The binder covers a highly charged surface of MutT4, a putative bacterial mutator protein. A glutamate-rich helix and an acidic loop make up much of this surface, alongside strands that carry basic, aliphatic and aromatic side chains. The binder is a nanobody, with three binding loops (CDR1 to CDR3) on a supporting framework.

Target sequence: MTRPPTIKKRISSGGVIFRISENNIEVVLVAVRGRSWCIPKGIIEKGEDPPAAALREVREETGLAGEILDKIGWISYWFFLKEEMVRIHKTVHFYLLKYIDGKTDDHDDEVDEAKWFTIDEAIKKLSYKSEREIMQKAKAMIEKKLNPES

Starting nanobody: EVQLVESGGGVVQPGGSLRLSCAASGFTLGRYNMYWYRQAAGIERELIASILVGGITNYVKSVKGRFTISRDNSENTMYLQMNSLRAEDTGLYYCAKRGRSDGPGGGGGYPDYFYWGQGTLVTVSS

Computed backbone of the complex, before any changes:
């Protein structure tokens, strides 16, 4: 006997926070259990709009404050919570943030590490193809802002 | 092993004050971002205040200027000082520690949930 699992939606926001250092674009990634490197992100809270959630989640996970510049895009994927018989459709909205202030030393211990990478290193380090694609889009957007006549 | 125990709730008149406590065990409170949520009857829990590892505090509009979040790392305890209480502040108050929030489904993130206490009831009434 088959029954369809319950379907639930989860909506998160994340941020690619960048700075320019010695002519390199640098971004911050977070390491989670098992050394998976990810773009910082988390659940949008009640009453919170997606760009505000991105700023808050970056601050909470990396210790960094930023300024929203633009929306990069979104990713979605499915996963199954076997114990609850629930299929989750998760969507993450990603924003481009200009670094303003803060130190990655101030990250929460639920995040194993928050670290600056050059954006090309970050693309190689990201564990998931969909996040690598977001970072590639972010790179193109940053380069266009640095040279707007291209 | 993670446990959060809220206390300090009670019945208070409008304009009064209460101080809530959140005693933590199973982890070092000062190494994690910590949160206060509240839940009024028939409404979803709402975030009202947070204190980050670096000491920065945040408040939602409805409590800013009236509530103060703080912590005492030597006692592994977080506090919420609530002043100028109003009827709409009535509800069950929870302290929370963020768990890993991303699910497995192809992302490598951390779980989408919080560790919660059992809550402490605040009733503001004449």
């Amino acid at each position: 006997m088959t029954r369809p699992p319950t379907i639930k939606k989860r909506i998160s926001s994340g941020g690619v926070i960048f700075r320019i250092s010695e002519n390199n674009i640098e971004v911050v990634l977070v390491a989670v259990r098992g050394r998976s490197w990810c773009i910082p992100k988390g659940i949008i809270e009640k009453g919170e709009d997606p760009p505000a959630a991105a700023l808050r989640e970056v601050r909470e996970e990396t210790g960094l404050a930023g300024e929203i510049l633009d929306k990069i895009g979104w990713i979605s994927y499915w996963f199954f919570l076997k114990e609850e018989m629930v299929r989750i459709h998760k969507t993450v909205h990603f924003y481009l943030l200009k670094y303003i202030d803060g130190k990655t030393d101030d990250h929460d211990d639920e995040v194993d590490e928050a670290k600056w990478f050059t954006i090309d290193e970050a693309i190689k380090k990201l564990s998931y193809k969909s996040e690598r694609e977001i970072m590639q889009k972010a790179k193109a957007m940053i380069e266009k802002k640095l040279n707007p006549e291209s | 092993e993670v446990q959060l125990v809220e206390s300090g709730g009670g019945v208070v008149q409008p304009g009064g004050s209460l101080r809530l406590s959140c005693a933590a065990s199973g982890f070092t409170l000062g190494r994690y971002n910590m949160y206060w949520y509240r839940q009024a009857a028939g409404i979803e829990r709402e975030l009202i205040a947070s204190i980050l590892v670096g000491g920065i505090t945040n408040y939602v509009k409805s409590v800013k200027g009236r509530f103060t979040i703080s912590r005492d790392n030597s006692e592994n305890t977080m506090y919420l000082q609530m002043n100028s209480l109003r009827a709409e502040d009535t509800g069950l108050y929870y302290c929370a520690k963020r768990g890993r929030s991303d699910g497995p489904g192809g992302g490598g993130g951390y779980p989408d949930y919080f560790y919660w206490g059992q809550g402490t009831l605040v009733t503001v009434s004449s």

All structures and binding effects described here are predicted by computation, and none is measured at the bench. Residues are numbered sequentially along each chain, without an antibody numbering scheme. Every mutation is in the binder, and each trial is compared with the baseline, the best design up to that point.

## Trial 1: Position 58

Asn58 in CDR2 only grazes target Arg59. What does the larger side chain of p.Asn58Tyr do?

Prediction: Predicted binding is essentially unchanged, and the baseline stays. Tyr58 rests against target Arg56 and Arg59, but the binder shifts and its Pro104 leaves target Phe79. The gain and the loss may cancel.

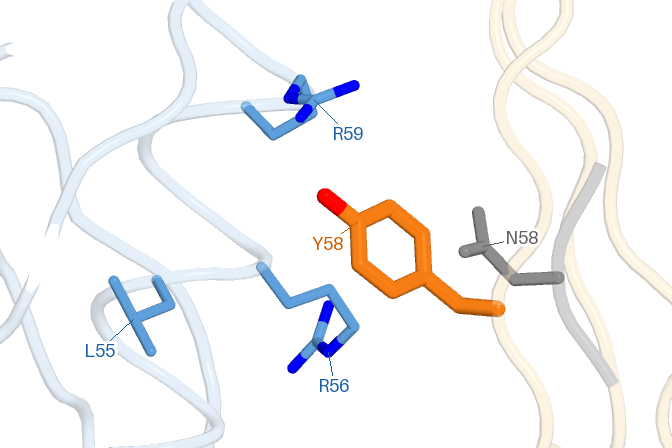
The p.Asn58Tyr site with target Leu55, Arg56 and Arg59, showing the old side chain in gray, the new in orange and target residues in blue. Only one of the repeated predictions is pictured each time, with dashes for its possible hydrogen bonds; the text counts only contacts that most of the models share.

## Trial 2: Position 111

Pro111 in CDR3 has no lasting contact with the target. How does p.Pro111Glu fare?

Prediction: The mutation is expected to enhance affinity and joins the baseline. Glu111 forms a salt bridge with target Lys90 and lies against target Lys41 and Gly42. In the shifted pose, binder Asp112 replaces Pro104 against target Phe79. A carboxylate probably suits this basic patch, and removing proline may also free the backbone.

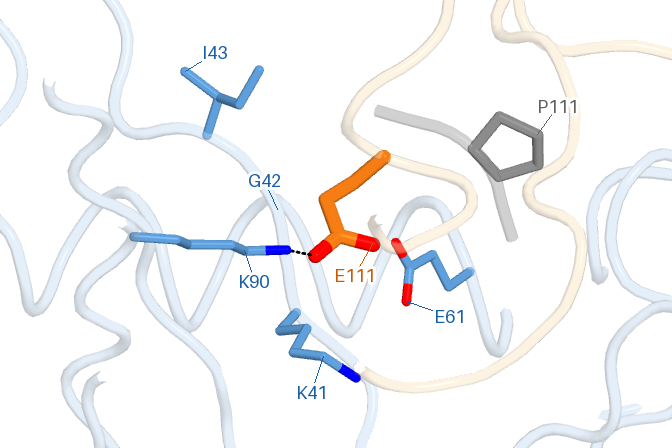
The p.Pro111Glu site with target Lys41, Gly42 and Lys90, the old binder overlaid on the new pose.

## Trial 3: Position 98

Arg98 in CDR3 forms salt bridges with target Glu57 and Glu60, despite the nearby positive charge of target Arg56. What follows from p.Arg98Thr?

Prediction: Predicted affinity falls sharply, so Arg98 stays. The variant cannot be placed reliably on the target. Threonine, short and neutral, presumably cannot replace arginine's pairing with the acidic helix.

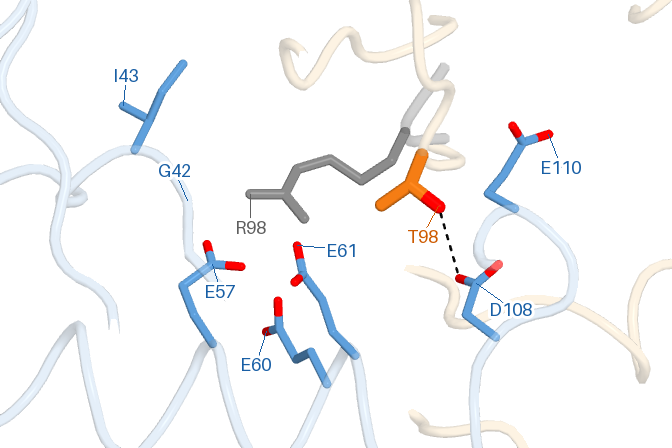
The p.Arg98Thr site with target residues including Glu57, Glu60 and Glu61.

## Trial 4: Position 109

Gly109 in CDR3 brushes target Lys90. Does adding a polar side chain through p.Gly109Asn matter?

Prediction: The variant comes out about level in the prediction and is not kept. Asn109 hydrogen-bonds to target Tyr77, while binder Glu111 moves from target Lys41 and Gly42 toward Arg10 and Phe79. This looks like an exchange of comparable contacts.

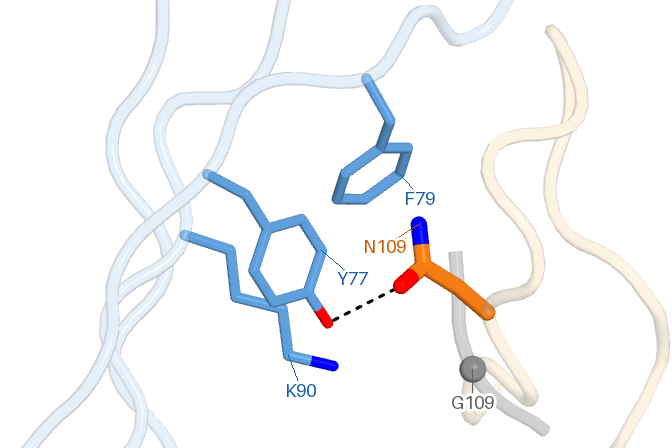
The p.Gly109Asn site with target Tyr77, Phe79 and Lys90.

## Trial 5: Positions 100, 110 and 112

In CDR3, Arg100 touches target Glu110 and pairs with target Asp112, while binder Tyr110 contacts target Val32 and hydrogen-bonds to Glu61. The binder's own Asp112 forms salt bridges with target Arg10 and Lys90 and touches Phe79. What is the joint effect of p.Arg100Asp, p.Tyr110Asp and p.Asp112Thr?

Prediction: This is a far poorer predicted binder, with no dependable bound structure, and it is set aside. New negative charges near target carboxylates, a missing aromatic ring and lost salt bridges could all contribute, but their effects cannot be separated.

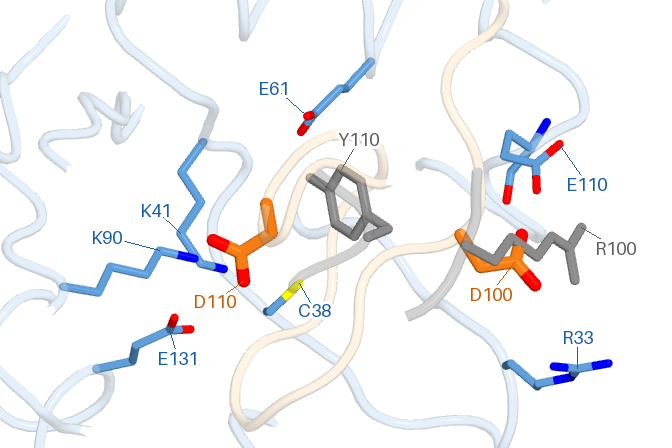
The p.Tyr110Asp and p.Arg100Asp sites with target Lys41, Glu61 and Glu110, the variant overlaid on the earlier pose.

## Trial 6: Position 32

Tyr32 in CDR1 lies against the target's acidic loop at Asp108, Asp109 and Glu110. What does the positive charge of p.Tyr32Lys bring?

Prediction: Predicted affinity holds roughly steady, and Tyr32 remains. Lys32 forms a salt bridge with target Glu110 and still touches Asp109, but not Asp108. The charge pair may just offset the lost ring.

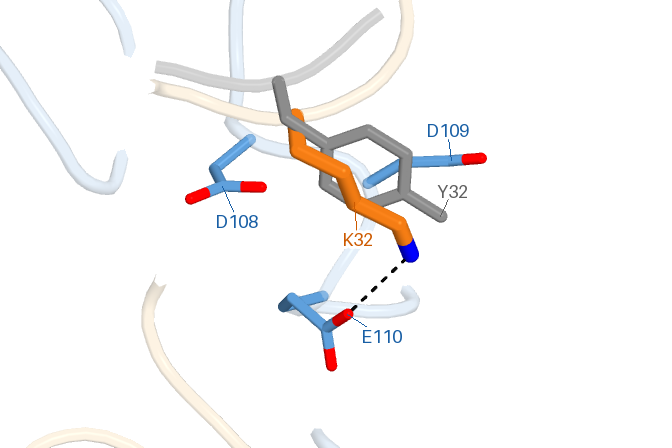
The p.Tyr32Lys site with target Asp108, Asp109 and Glu110.

## Trial 7: Position 103

Gly103 in CDR3 makes only glancing contact with target Arg33. How does p.Gly103Ile compare?

Prediction: Predicted binding is improved, and Ile103 is carried forward. It settles against target Phe79, plausibly a favorable meeting of hydrophobic surfaces. The pose also shifts, giving binder Arg100 a salt bridge with target Glu61 and bringing framework Glu44 against target Lys46, so some benefit may be indirect.

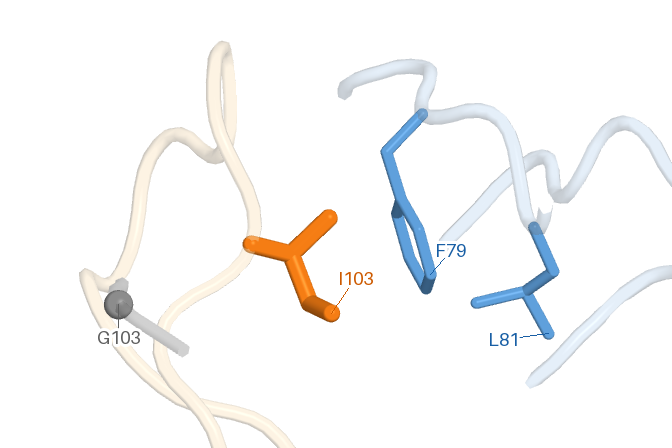
The p.Gly103Ile site with target Phe79 and Leu81, the old binder overlaid on the new pose.

## Trial 8: Positions 54, 98 and 103

Gly54 in CDR2 has no consistent partner, Arg98 pairs with target Glu57 and Glu60, and Ile103 rests on target Phe79. What happens with p.Gly54His, p.Arg98His and p.Ile103Leu together?

Prediction: The combination comes out far behind in the prediction and is dropped. Leu103 keeps target Phe79 and adds Tyr77, but both histidines scarcely reach the target. Loss of the Arg98 salt bridges is the likeliest cause, in line with trial 3, though the other mutations may contribute.

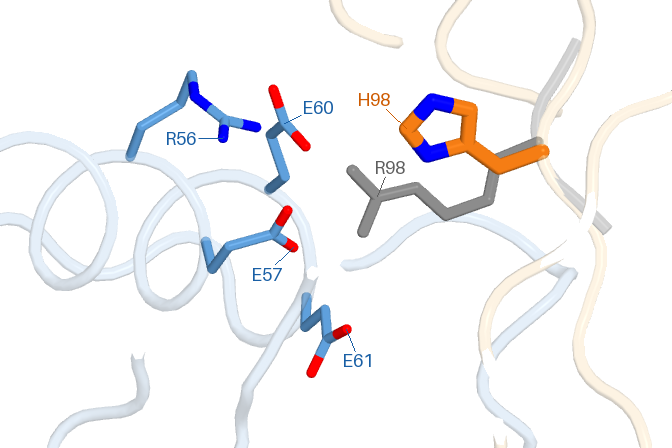
The p.Arg98His site with target Arg56, Glu57, Glu60 and Glu61.

## Trial 9: Position 108

The backbone of Gly108 in CDR3 hydrogen-bonds to target Lys41. What is the effect of p.Gly108Met?

Prediction: The mutation is expected to reduce affinity greatly, so glycine stays. Met108 reaches target Tyr77 and Tyr128, but the Lys41 bond disappears and the binder shifts, separating its Arg100 from target Glu61. The loop may depend on glycine's small size or backbone freedom.

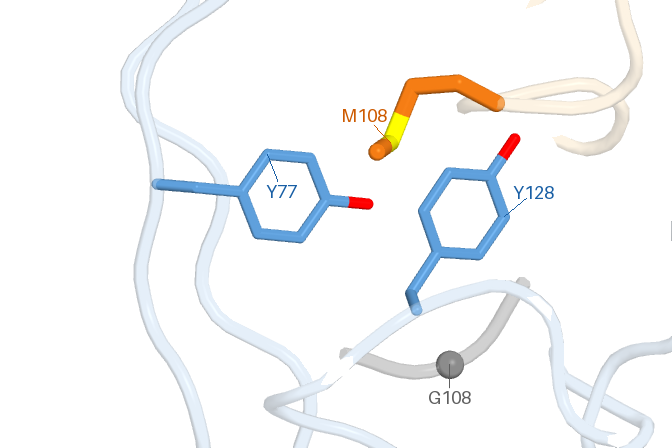
The p.Gly108Met site with target Tyr77 and Tyr128, the old binder overlaid on the new pose.

## Trial 10: Valine at position 108

Starting again from Gly108 and its bond to target Lys41, how does the shorter, branched side chain of p.Gly108Val fare?

Prediction: Predicted binding is again greatly reduced, and the baseline stands. The Val108 backbone bonds to target Tyr77 instead, and binder Arg100 again loses target Glu61. Similar results from two differently shaped side chains suggest that glycine itself matters.

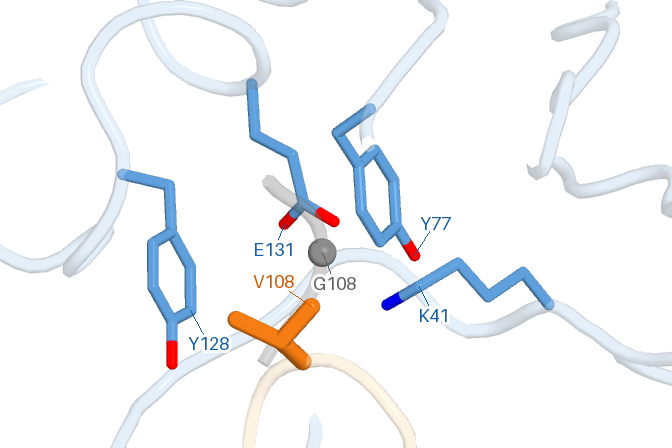
The p.Gly108Val site with target Lys41, Tyr77, Tyr128 and Glu131.

## Trial 11: Lysine at position 32

With Ile103 in the baseline, binder Tyr32 touches target Asp109 and Glu110. What does p.Tyr32Lys do in this setting?

Prediction: Predicted affinity falls, and lysine is not adopted. Lys32 touches only target Asp109, without the salt bridge of trial 6, and a shift in pose parts binder Arg100 from target Glu61. The effect of a CDR1 mutation apparently depends on how CDR3 sits.

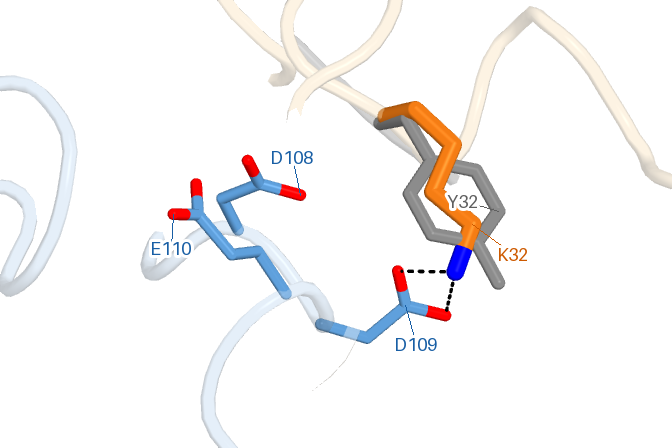
The p.Tyr32Lys site beside target Asp108, Asp109 and Glu110.

## Trial 12: Histidine at position 32

Binder Tyr32 still lies against target Asp109 and Glu110. How does the smaller ring of p.Tyr32His compare?

Prediction: The variant is a poorer predicted binder and is left behind. His32 keeps both contacts and adds a hydrogen bond to target Asp108. However, the pose shifts, binder Arg100 loses target Glu61, and binder Glu44 loses target Lys46. These losses may outweigh the local gain.

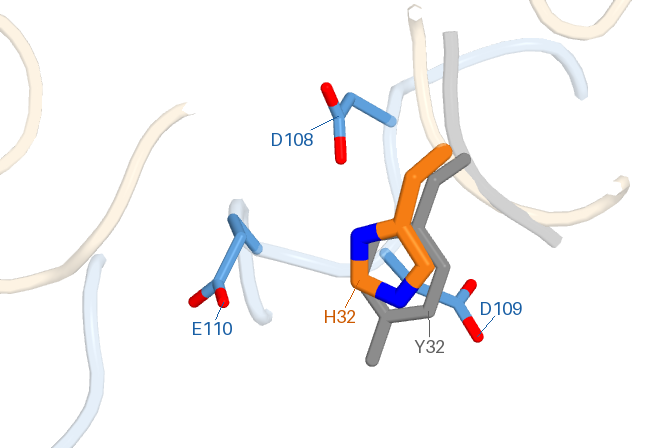
The p.Tyr32His site with target Asp108, Asp109 and Glu110.

## Trial 13: Position 101

Ser101 in CDR3 makes no sustained contact with the target. Does p.Ser101Ile make a difference?

Prediction: Predicted affinity rises, and Ile101 enters the baseline. It has no stable target partner either, so the contacts do not explain the result.

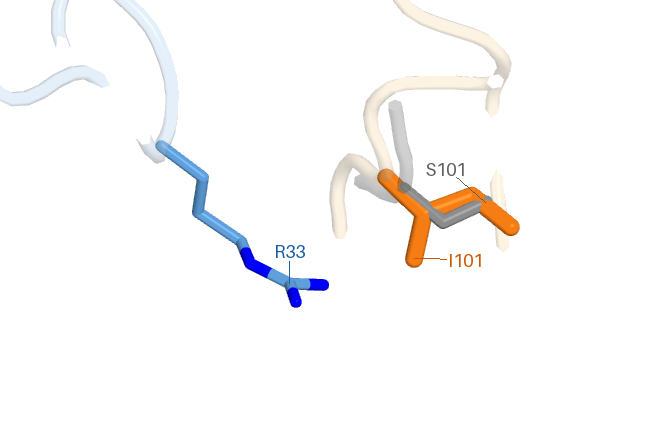
The p.Ser101Ile site with target Arg33.

## Trial 14: Positions 35, 100 and 102

Tyr35 in CDR1 hydrogen-bonds to target Glu60. Binder Arg100 touches target Val32, pairs with Glu57 and Glu61, and bonds through its backbone to Glu110. Asp102 in CDR3 skims target Arg33, Ser36 and Tyr128. What comes of combining p.Tyr35Ala, p.Arg100Thr and p.Asp102Tyr?

Prediction: Predicted binding is strongly reduced, and none of these is kept. Ala35 and Tyr102 have no firm contacts, while Thr100 engages only target Glu110. Binder Leu52 also leaves target Arg59. A loosened hold on the acidic helix is a plausible cause, though no single mutation is isolated.

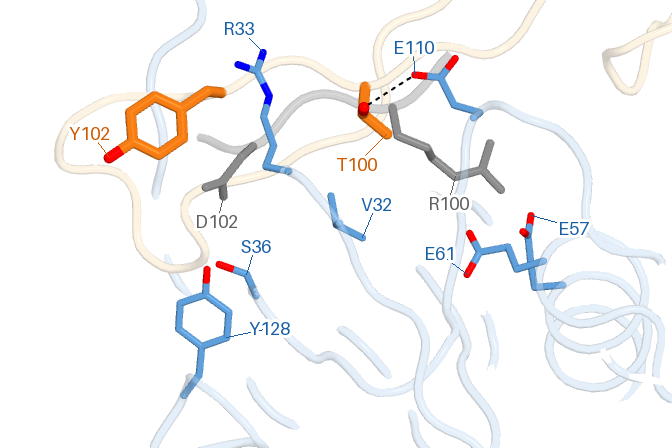
The p.Arg100Thr and p.Asp102Tyr sites with target residues including Glu57, Glu61, Glu110 and Tyr128.

## Trial 15: Positions 32, 100 and 112

Binder Tyr32 touches target Asp109 and Glu110, and Arg100 pairs with target Glu57 and Glu61. Binder Asp112 now bonds to the backbone of target Ile43, close to those same two glutamates. How do p.Tyr32Ile, p.Arg100Tyr and p.Asp112Gln fare together?

Prediction: The variant comes out ahead in the prediction and becomes the baseline. Ile32 preserves the acidic loop contacts. Tyr100 nestles against target Val32, Glu61, Glu110 and Val111, with a backbone hydrogen bond to Arg33. Gln112 keeps the bond to target Ile43 and adds hydrogen bonds to Glu57 and Glu61. The neutral amide may relieve charge repulsion, and aromatic packing may compensate for the lost salt bridges, but the credit belongs to the set.

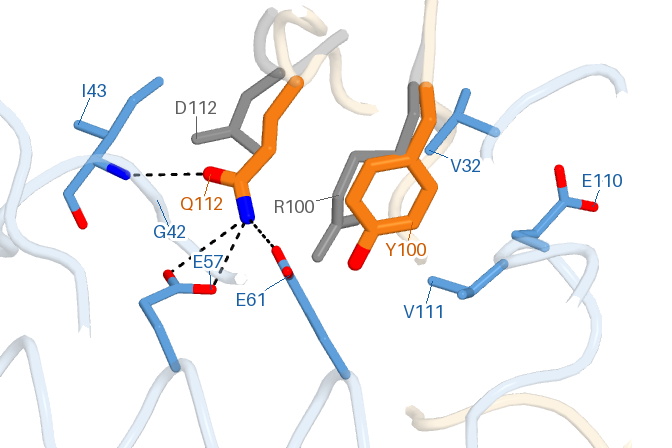
The p.Arg100Tyr and p.Asp112Gln sites with target residues including Val32, Ile43, Glu57, Glu61 and Val111.

## Trial 16: Position 102

Binder Asp102 now hydrogen-bonds to target Ser36 and Tyr128. What does p.Asp102Tyr do alone?

Prediction: Predicted binding is about the same, so Asp102 stays. Tyr102 trades those bonds for contact with target Arg35, perhaps an even exchange. This hints that the other mutations drive the loss in trial 14, although the baseline differs.

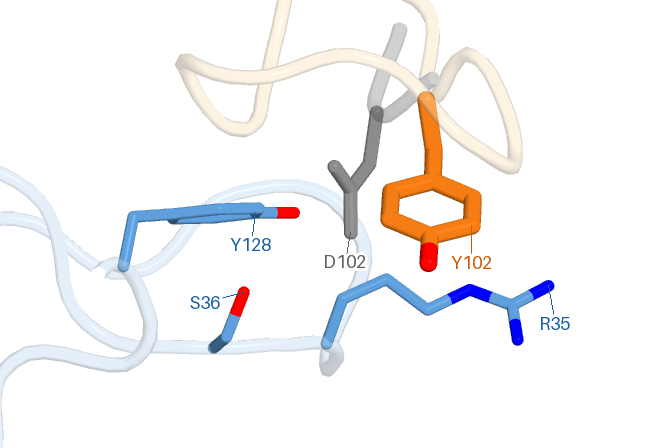
The p.Asp102Tyr site with target Arg35, Ser36 and Tyr128.

## What the predictions favor

The best design is that of trial 15, a far better predicted binder than the start. It carries p.Tyr32Ile, p.Arg100Tyr, p.Ser101Ile, p.Gly103Ile, p.Pro111Glu and p.Asp112Gln.

Final nanobody: EVQLVESGGGVVQPGGSLRLSCAASGFTLGRINMYWYRQAAGIERELIASILVGGITNYVKSVKGRFTISRDNSENTMYLQMNSLRAEDTGLYYCAKRGYIDIPGGGGGYEQYFYWGQGTLVTVSS

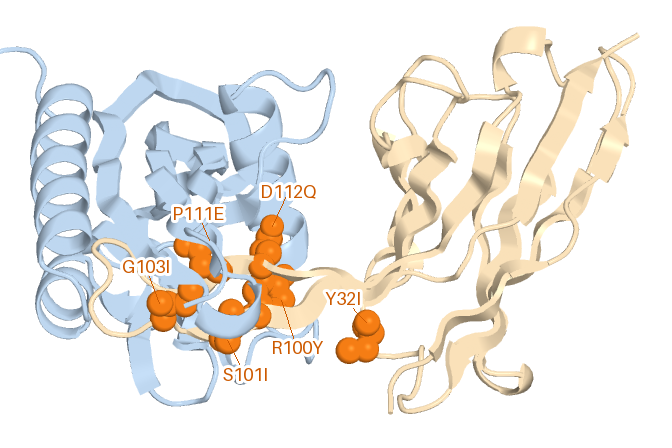
The final complex, with the target pale blue, the binder pale orange and side chains that differ from the start as orange spheres.

The predictions favor matching each patch of MutT4 separately. At the acidic helix, they favor a long, positive arginine at binder position 98, accompanied by hydrogen bonds from Tyr35, Tyr110 and a neutral Gln112. On the strands, they favor an acidic side chain at binder position 111, facing target Arg10 and Lys90, and a hydrophobic one at 103, against target Phe79.

At the acidic loop, binder Arg31 and Lys97 supply modelled salt bridges, though neither is varied. Binder Ile32 and Tyr100 provide packing there and are favored as a set with Gln112. Binder Ile101 is favored without an evident contact.

The predictions argue against replacing binder Arg98 or Gly108, against lysine or histidine at 32 once Ile103 is present, and against combinations that strip contacts from the helix or place aspartates beside target glutamates. Above all, they favor side chains that add contacts while preserving the binder's hold on the acidic helix.